Sequence variants of a nanobody designed against a putative phosphoglycerate mutase

The target was a putative phosphoglycerate mutase from Actinomycetota: MRLYLTRHGQTASNVGRLLDTAAPGADLTDLGRQQARDLVERVATMLAVEDLGAVYASDLVRARQTATPLAQSLGLDVVVVDGLREIQAGDWEMTDDWMPFVEAVTRWGDDPTERIPGGETGVEFMQRYEDALLRIAGDGHSAALAVSHGAAIRCWTTATFGLGTDFFATRNLDNTLVVTLEHEPSTGWGLVAWGDEPVVDA

The starting nanobody, numbered sequentially rather than by an antibody scheme, was: QLQLVESGGGLVQAGGSMRLSCAASGSIWGYNMGWHRQAPGKQRELVAAIGFVSTYYDDSVKGRFTISRDNTKNTVYLQMNSLKVEDTAVYYCARSVRLGDREIYYWGQGTQVTVSS

Here is the predicted structure of the unmutated complex.
């Protein structure tokens, strides 16, 4: 099956550079709402010959709001999947200094049992995120779209595809950028595209 | 480069059991890992695969073989029970990554498993 994985639209926390990870989260800005509407047209272009069977979102408000225009345009409901949440920042929630968080998530490559203080370990994050993605892959759709979060998408793709720490730190994941994935039972997840760019060897 | 070293192979009687180990030289966290086998005169075939939370088994080994991983030891295991003569092969540990249309494999050197009647 094909999965289109996207980062939610802009929020006030994004504008303020705040590490917003807890439920319910901030609402979309006016720009964020426009990004959600623009996603409908971009998905229509990407899917010229195939239909989405489902639209998923994390339970955070910004993710559901981002998914809604697309789901409505297709006559679908947004299916909420809690496991698609952002990496929980714990004691660093709403900080404007992201470096401790980025460094901790980066260190998961060497020690996935390290806990973000008051938050998750790499093992806990990957367990719930992989379970969420496998649930989506198992729902029987040939194609689907899921709205998730910046650090979660970066961390999971880096770990799963062996993309190295420079990929996590440097690869662009703008609001509503779409990562294209494929799932096969025997070979697991494949990374097809990052935005409009086909994936090439690292 | 990631190195994969298989161990635990050898000679075993039909109906017996054997456990293969695959030690990685670096972190396997998040990687899709698998066991493949190549019998004399045959193509290399996937036996079992393990992702972070999911497993896959070829129908010929379902219920007899169990794949597992220990990410803290960077090791993948294959427990083989109720062995049959047709399980005789060189067993290879692999990491696989699918990028675009390409399946990229990182192979071990293999370990021989011989099942005698």
């Amino acid at each position: 099956m094909r999965l289109y994985l996207t980062r939610h639209g802009q929020t006030a926390s994004n504008v303020g550079r705040l590490l917003d990870t807890a439920a319910p989260g901030a609402d979309l800005t006016d720009l964020g709402r426009q990004q959600a509407r623009d996603l409908v047209e971009r998905v229509a272009t990407m899917l010229a010959v195939e239909d989405l069977g489902a639209v998923y979102a994390s339970d955070l408000v910004r993710a559901r709001q981002t998914a809604t225009p697309l789901a409505q345009s297709l006559g679908l409901d947004v299916v909420v999947v809690d496991g698609l949440r952002e990496i929980q920042a714990g004691d660093w929630e709403m900080t404007d200094d992201w470096m401790p968080f980025v460094e901790a998530v980066t260190r998961w490559g060497d020690d996935p049992t390290e806990r973000i203080p008051g938050g998750e370990t790499g093992v806990e994050f990957m367990q719930r995120y992989e379970d969420a993605l496998l649930r989506i892959a198992g729902d029987g759709h040939s194609a689907a779209l899921a709205v998730s979060h910046g650090a979660a998408i970066r961390c999971w793709t880096t770990a799963t595809f062996g993309l190295g720490t420079d990929f996590f730190a440097t690869r662009n994941l703008d609001n509503t950028l779409v990562v294209t994935l494929e799932h096969e039972p025997s070979t697991g997840w494949g990374l097809v595209a990052w935005g409009d760019e086909p994936v090439v060897d690292a | 480069q990631l190195q994969l070293v298989e161990s635990g192979g050898g000679l075993v009687q039909a109906g017996g059991s054997m456990r293969l180990s695959c030690a990685a030289s670096g972190s396997i966290w998040g990687y899709n890992m698998g066991w493949h086998r190549q019998a004399p005169g045959k193509q290399r075939e996937l036996v079992a695969a393990i992702g972070f939370v999911s497993t896959y088994y070829d129908d010929s080994v379902k219920g007899r073989f169990t794949i597992s991983r220990d990410n803290t030891k960077n090791t993948v295991y294959l427990q083989m029970n109720s062995l049959k003569v047709e399980d005789t092969a060189v067993y290879y540990c692999a990491r696989s990554v699918r990028l675009g249309d390409r399946e990229i494999y990182y192979w071990g050197q293999g370990t021989q498993v011989t099942v005698s009647s």

All structures, and the effect of every replacement on binding, were computed by prediction rather than measured.

With phenylalanine in place of Tyr56, in the binder's CDR2, predicted binding was essentially unaffected. The tyrosine had rested against Ser186 in a target loop, and the phenylalanine kept that contact and also reached Pro185. The hydroxyl therefore seemed to contribute little. The starting design remained the baseline, the best design so far and the one on which further replacements were made.

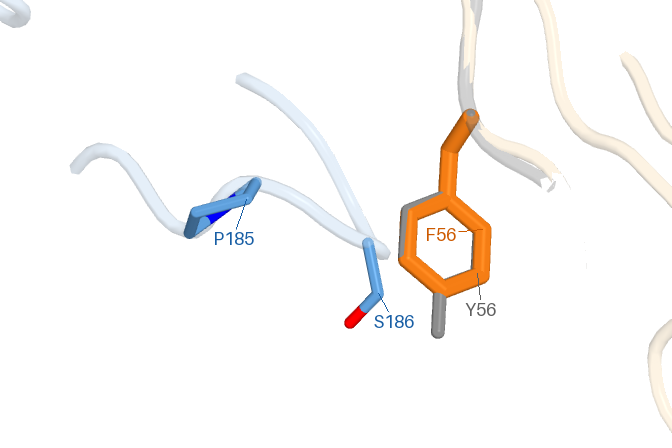
Phenylalanine (orange) in place of binder Tyr56 (gray), with target Pro185 and Ser186 (blue). Throughout, dashed lines are the polar contacts of just the one model drawn; a bond that most other predictions lack is treated as absent in the text.

Isoleucine in place of Phe52, also in CDR2, appeared to leave predicted affinity lower. The aromatic ring had lain across Val123, Met126 and Gln127 of a target helix. The variant could not be placed reliably on the target, but a smaller, branched side chain would plausibly cover less of this largely nonpolar patch. Phe52 was retained.

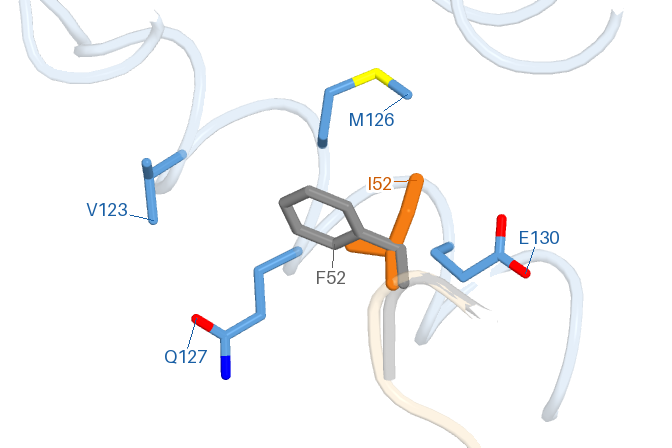
Isoleucine in place of binder Phe52, with target Val123, Met126, Gln127 and Glu130.

When serine was introduced in place of Tyr56 and leucine in place of Arg98, the predicted result was impaired binding. From CDR3, Arg98 had hydrogen-bonded to target Thr187 and to the backbone of Glu182 and Gly188, bonds that a leucine side chain cannot make. Serine also removed the ring that met target Ser186. The pose was uncertain, the two effects could not be separated, and neither replacement was kept.

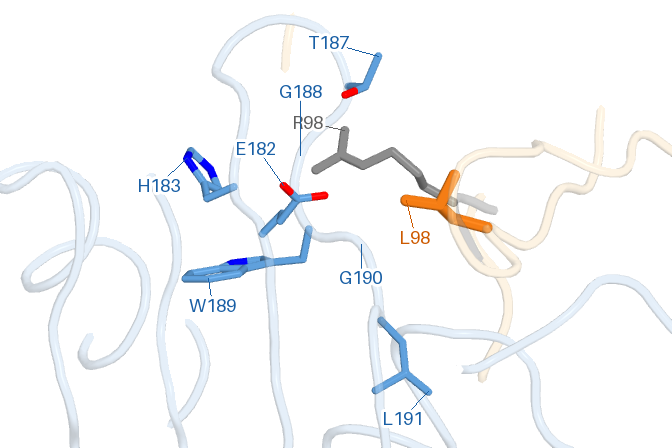
Leucine in place of binder Arg98, with target Glu182, Thr187, Gly188 and Leu191.

The design with isoleucine in place of Tyr31, in CDR1, underperformed the baseline in predicted binding. The tyrosine had only grazed target Ala159 and Gly162, and the variant gave no dependable complex, so the contacts did not explain the loss. The baseline stood.

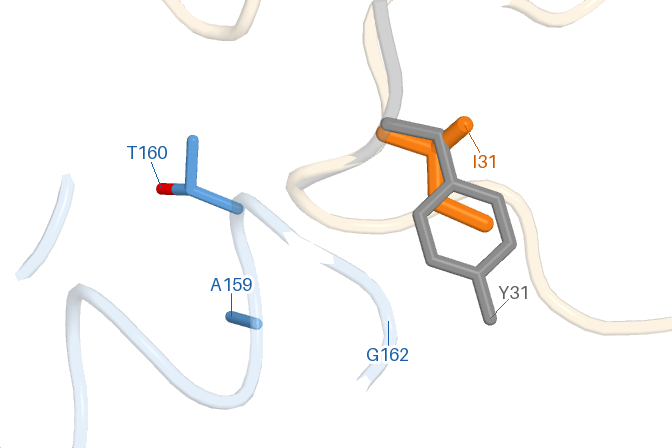
Isoleucine in place of binder Tyr31, with target Ala159, Thr160 and Gly162.

The variant with threonine in place of Ser54 and aspartate in place of Glu103 was predicted to be a weaker binder than the baseline. Ser54, in CDR2, had brushed target Leu134, while Glu103, in CDR3, had leaned on target Thr187. Threonine added a branch, and aspartate drew the negative charge closer to the binder's backbone. Without a trustworthy pose, neither could be singled out, and both were dropped.

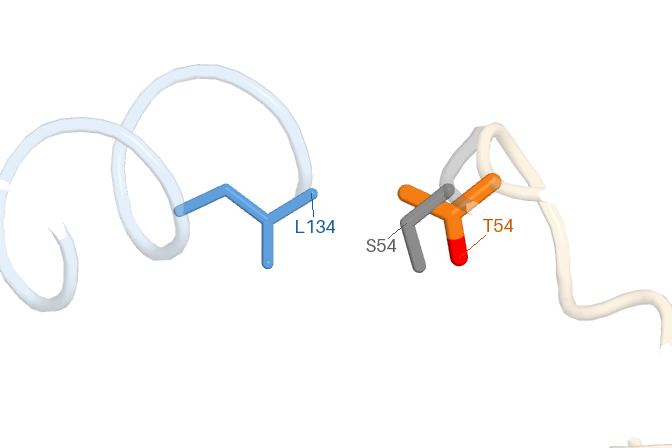
Threonine in place of binder Ser54, with target Leu134.

Within the binder's CDR1, tyrosine in place of Gly30 decreased computed affinity. The glycine had sat just within reach of target Met126, Ala159 and Thr160. The variant's binding mode was unresolved, although a large ring might well have been hard to accommodate where the loop ran so near the target. The glycine stayed.

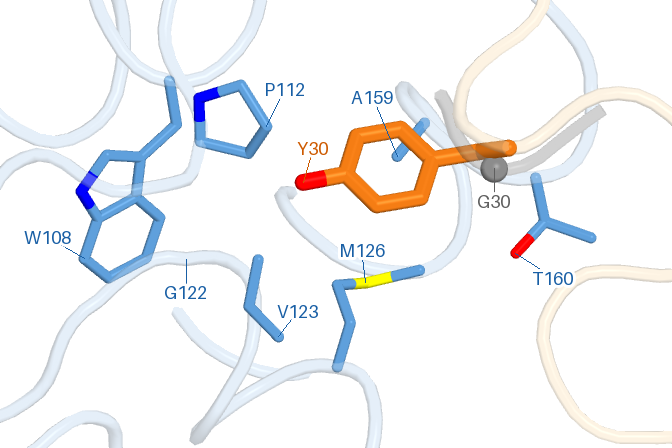
Tyrosine in place of binder Gly30, with target Trp108, Met126, Ala159 and Thr160.

With valine in place of Glu103, predicted binding was better. Valine made less contact with target Thr187 than glutamate had, so direct packing was an unlikely cause. Elsewhere, binder Ser54 settled against target Leu134, and binder Arg98 against target Glu182. The benefit may have come from removing a negative charge near a target segment that carries the acidic Glu182 and Glu184. This design became the baseline.

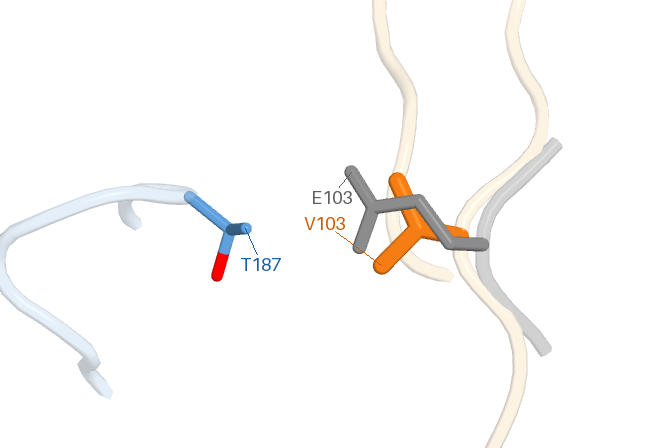
Valine in place of binder Glu103, with target Thr187.

Tryptophan in place of Leu99 together with isoleucine in place of Gly100 appeared to leave predicted affinity far lower. In CDR3, Leu99 had nestled among target Phe161, Leu191 and Val199, while Gly100 had hydrogen-bonded, backbone to backbone, with Leu191 on a target strand. No reliable complex emerged. The added bulk probably disturbed this close approach, although either replacement could have been responsible, and both were discarded.

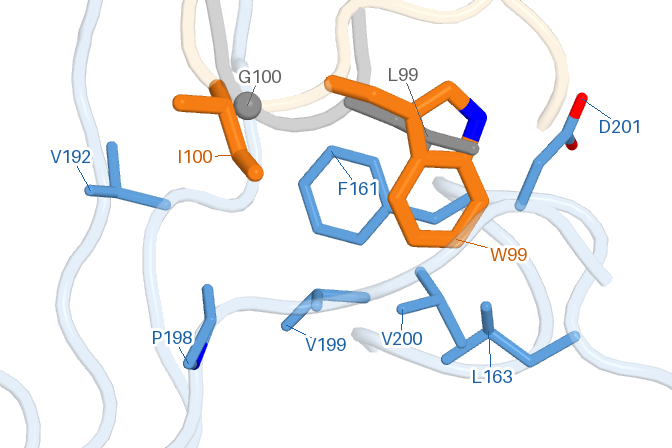
Tryptophan and isoleucine in place of binder Leu99 and Gly100, with target Phe161, Val192 and Val199.

When tryptophan was introduced in place of Val53 and isoleucine in place of Val103, the prediction was for impaired binding. In CDR2, Val53 had contacted target Gln127 and Glu130; tryptophan extended this to Met126 and Asp131 and hydrogen-bonded to the latter. Isoleucine sat more firmly on target Thr187, but binder Phe52 lost its contact with target Gln127. The mostly richer contacts did not readily explain the outcome, and the baseline was unchanged.

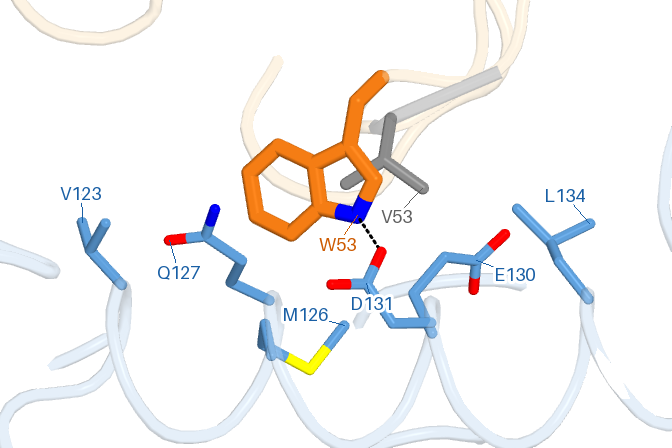
Tryptophan in place of binder Val53, with target Met126, Gln127, Glu130 and Asp131.

The design with methionine in place of Gly30 fell short of the baseline in modelled binding. Methionine pressed against target Met126 and Ala159, where glycine had made little contact. However, binder Tyr31 came away from target Gly162, and binder Ser54 from target Leu134, suggesting that the side chain was accommodated at the expense of the surrounding fit. It was not carried forward.

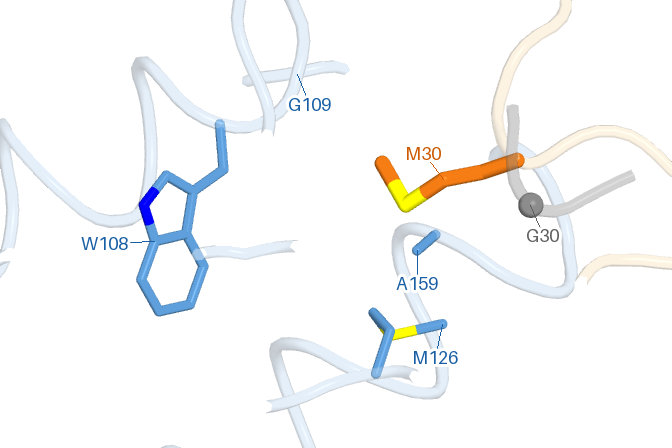
Methionine in place of binder Gly30, with target Trp108, Gly109, Met126 and Ala159.

The variant with arginine in place of Asn32, in CDR1, was predicted to be a far stronger binder than the baseline. Asparagine had scarcely reached target Ser186 and Thr187. Arginine hydrogen-bonded to the backbone of target Pro185 and Ser186 and lay along Thr187 and Gly188. Its length and its hydrogen-bond donors apparently suited the exposed carbonyls of this turn. Binder Arg98 also exchanged its earlier contacts with target Glu182 for a salt bridge. Arg32 joined Val103 in the baseline.

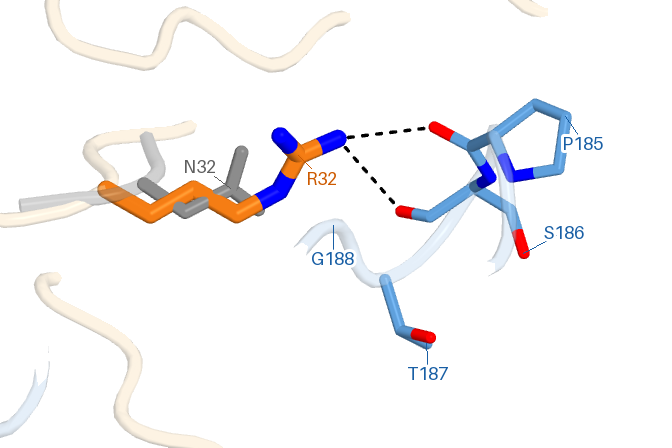
Arginine in place of binder Asn32, with target Pro185, Ser186, Thr187 and Gly188.

Within CDR1, phenylalanine in place of Trp29 and leucine in place of Tyr31 together increased predicted affinity. Phenylalanine retained the contacts with target Pro112, Gly122, Met126 and Ala159, gave up Trp108 and Gly109, and gained Val123. Leucine only skimmed target Gly162, on which the tyrosine had rested. Binder Arg32 and Arg95 gained hydrogen bonds to the backbone of target Thr187 and Phe161, respectively. The smaller side chains perhaps let the binder seat better, but neither could be credited alone. Both entered the baseline.

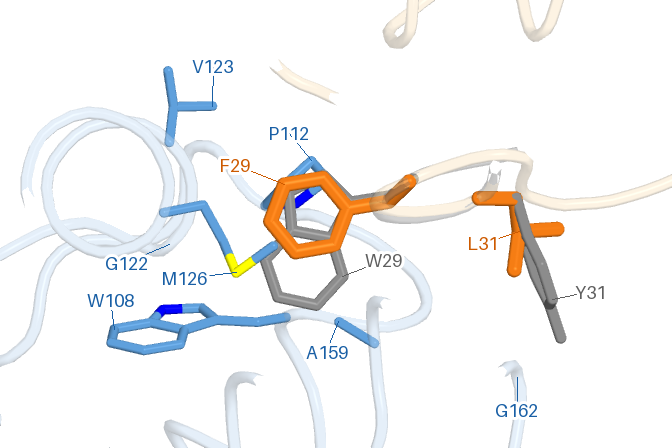
Phenylalanine and leucine in place of binder Trp29 and Tyr31, with target Pro112, Val123, Met126, Ala159 and Gly162.

With aspartate in place of Val103, modelled binding was worse. In this baseline the valine lay against target Thr187, which aspartate hardly reached. Together with the earlier gain on removing glutamate, this suggested that negative charge was unfavorable here. Val103 was kept.

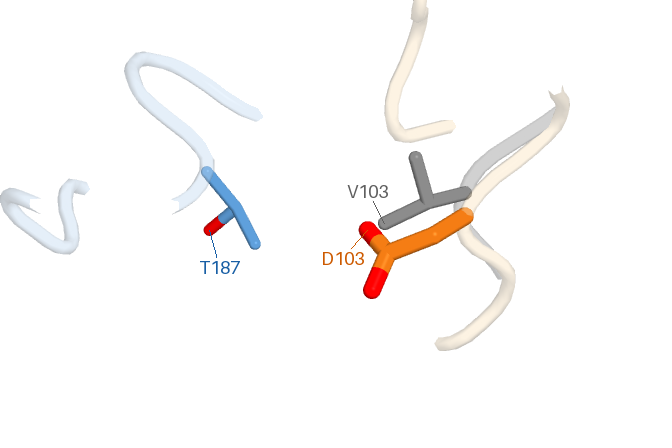
Aspartate in place of binder Val103, with target Thr187.

Glycine in place of Arg32, combined with histidine in place of Ser54, appeared to leave computed affinity far lower. Glycine made no lasting contact with the target turn that arginine had held. Histidine preserved the contact with target Leu134, reached Glu130 and hydrogen-bonded to Asp131, although binder Phe52 and Val53 lost their packing against target Glu130. Given its earlier effect alone, the missing arginine was the likelier cause. The baseline stood.

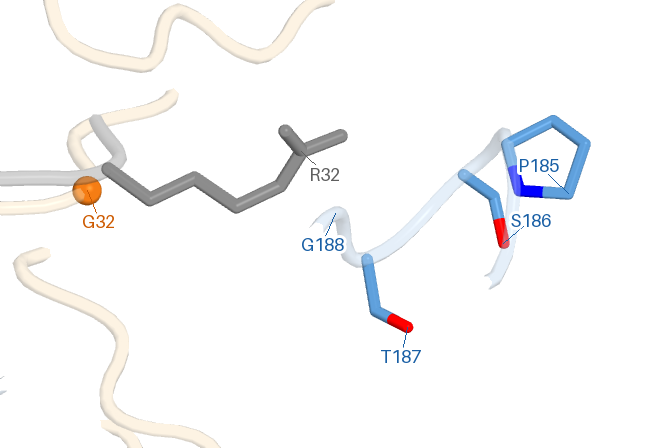
Glycine in place of binder Arg32, with target Pro185, Ser186, Thr187 and Gly188.

When glutamine was introduced in place of Gly30, binding was predicted to suffer. Like methionine, it made fuller contact with target Met126 and Ala159 than glycine did, but binder Arg95 lost its hydrogen bond to target Phe161. Aromatic, nonpolar and polar side chains had all fared poorly here, which pointed to size or loop geometry as the constraint. Gly30 remained.

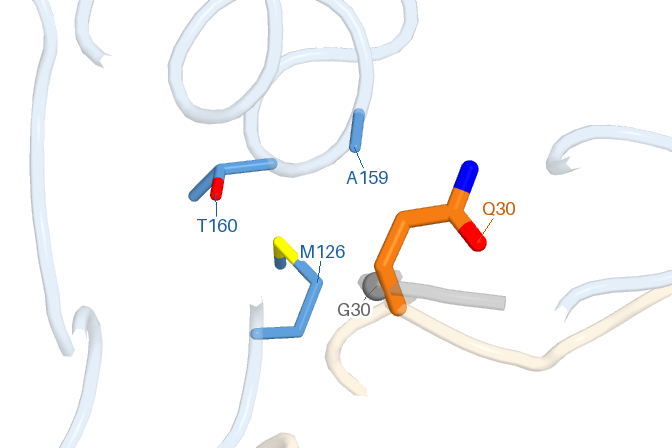
Glutamine in place of binder Gly30, with target Met126, Ala159 and Thr160.

The design with serine in place of Gly100 roughly matched the baseline in predicted binding. Serine preserved the backbone pairing with target Leu191 and added hydrogen bonding to the backbone of target Val199, while binder Arg98 gained a salt bridge with target Glu184. A small side chain thus seemed tolerable in this part of CDR3, but the extra bonds brought no evident advantage, and it was not adopted.

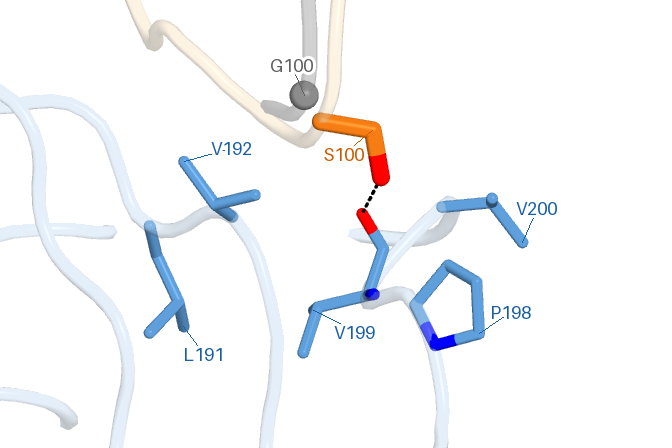
Serine in place of binder Gly100, with target Leu191, Val192 and Val199.

The variant with tryptophan in place of Phe29 and alanine in place of Gly30 was about equal to the baseline in predicted affinity. Tryptophan contacted target Pro112, Gly122 and Met126 but not Val123 or Ala159, while alanine took up the contact with Ala159. A methyl group appeared to fit at binder position 30, at least in this pairing, although opposing effects could have cancelled. Neither replacement was retained.

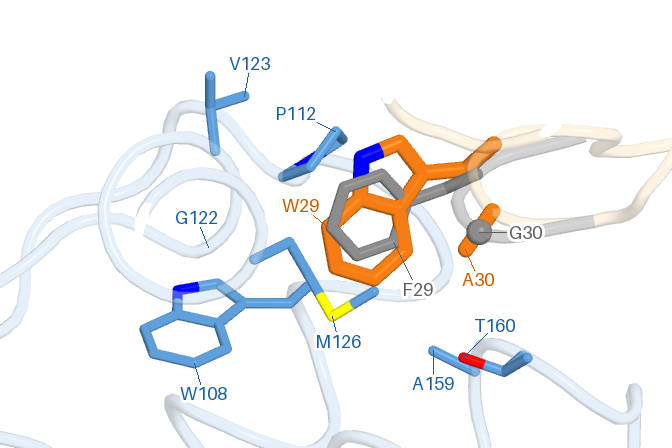
Tryptophan and alanine in place of binder Phe29 and Gly30, with target Pro112, Gly122, Met126 and Ala159.

The best design overall carried Phe29, Leu31, Arg32 and Val103. Its interface was modelled with confidence, and it was predicted to bind far better than the starting nanobody. Its sequence was: QLQLVESGGGLVQAGGSMRLSCAASGSIFGLRMGWHRQAPGKQRELVAAIGFVSTYYDDSVKGRFTISRDNTKNTVYLQMNSLKVEDTAVYYCARSVRLGDRVIYYWGQGTQVTVSS

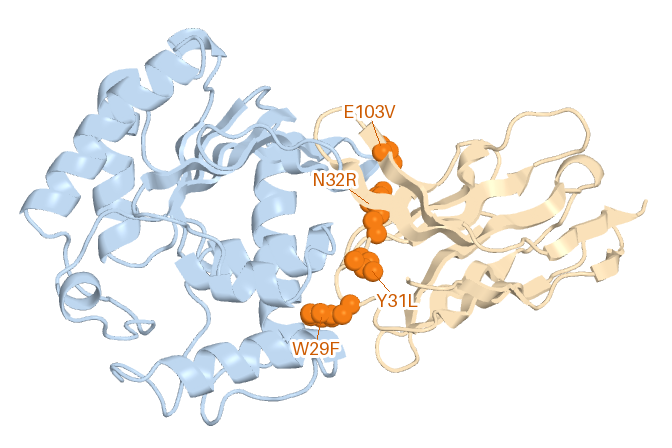
The final complex, with the target in pale blue, the binder in pale orange and the side chains that differ from the start as orange spheres.

Taken together, the predictions favored a binder that combined nonpolar packing on the target's helices with hydrogen bonding to its exposed backbone. The packing came from aromatic residues at binder positions 29 and 52, around target Val123 and Met126, supported by binder Val53. The largest single gain came from arginine at binder position 32, which engaged the target turn from Pro185 to Gly188, where either tyrosine or phenylalanine served at binder position 56. In CDR3, Arg98, Leu99 and a small residue at position 100 lay along the target strand around Leu191, and valine was preferred to an acid at position 103. The predictions disfavored large side chains at binder position 30, isoleucine at 31 or 52, negative charge at 103, and bulk added at 99 and 100 together. Additional contacts were not enough in themselves, and several designs that gained them while losing established ones were expected to bind less well.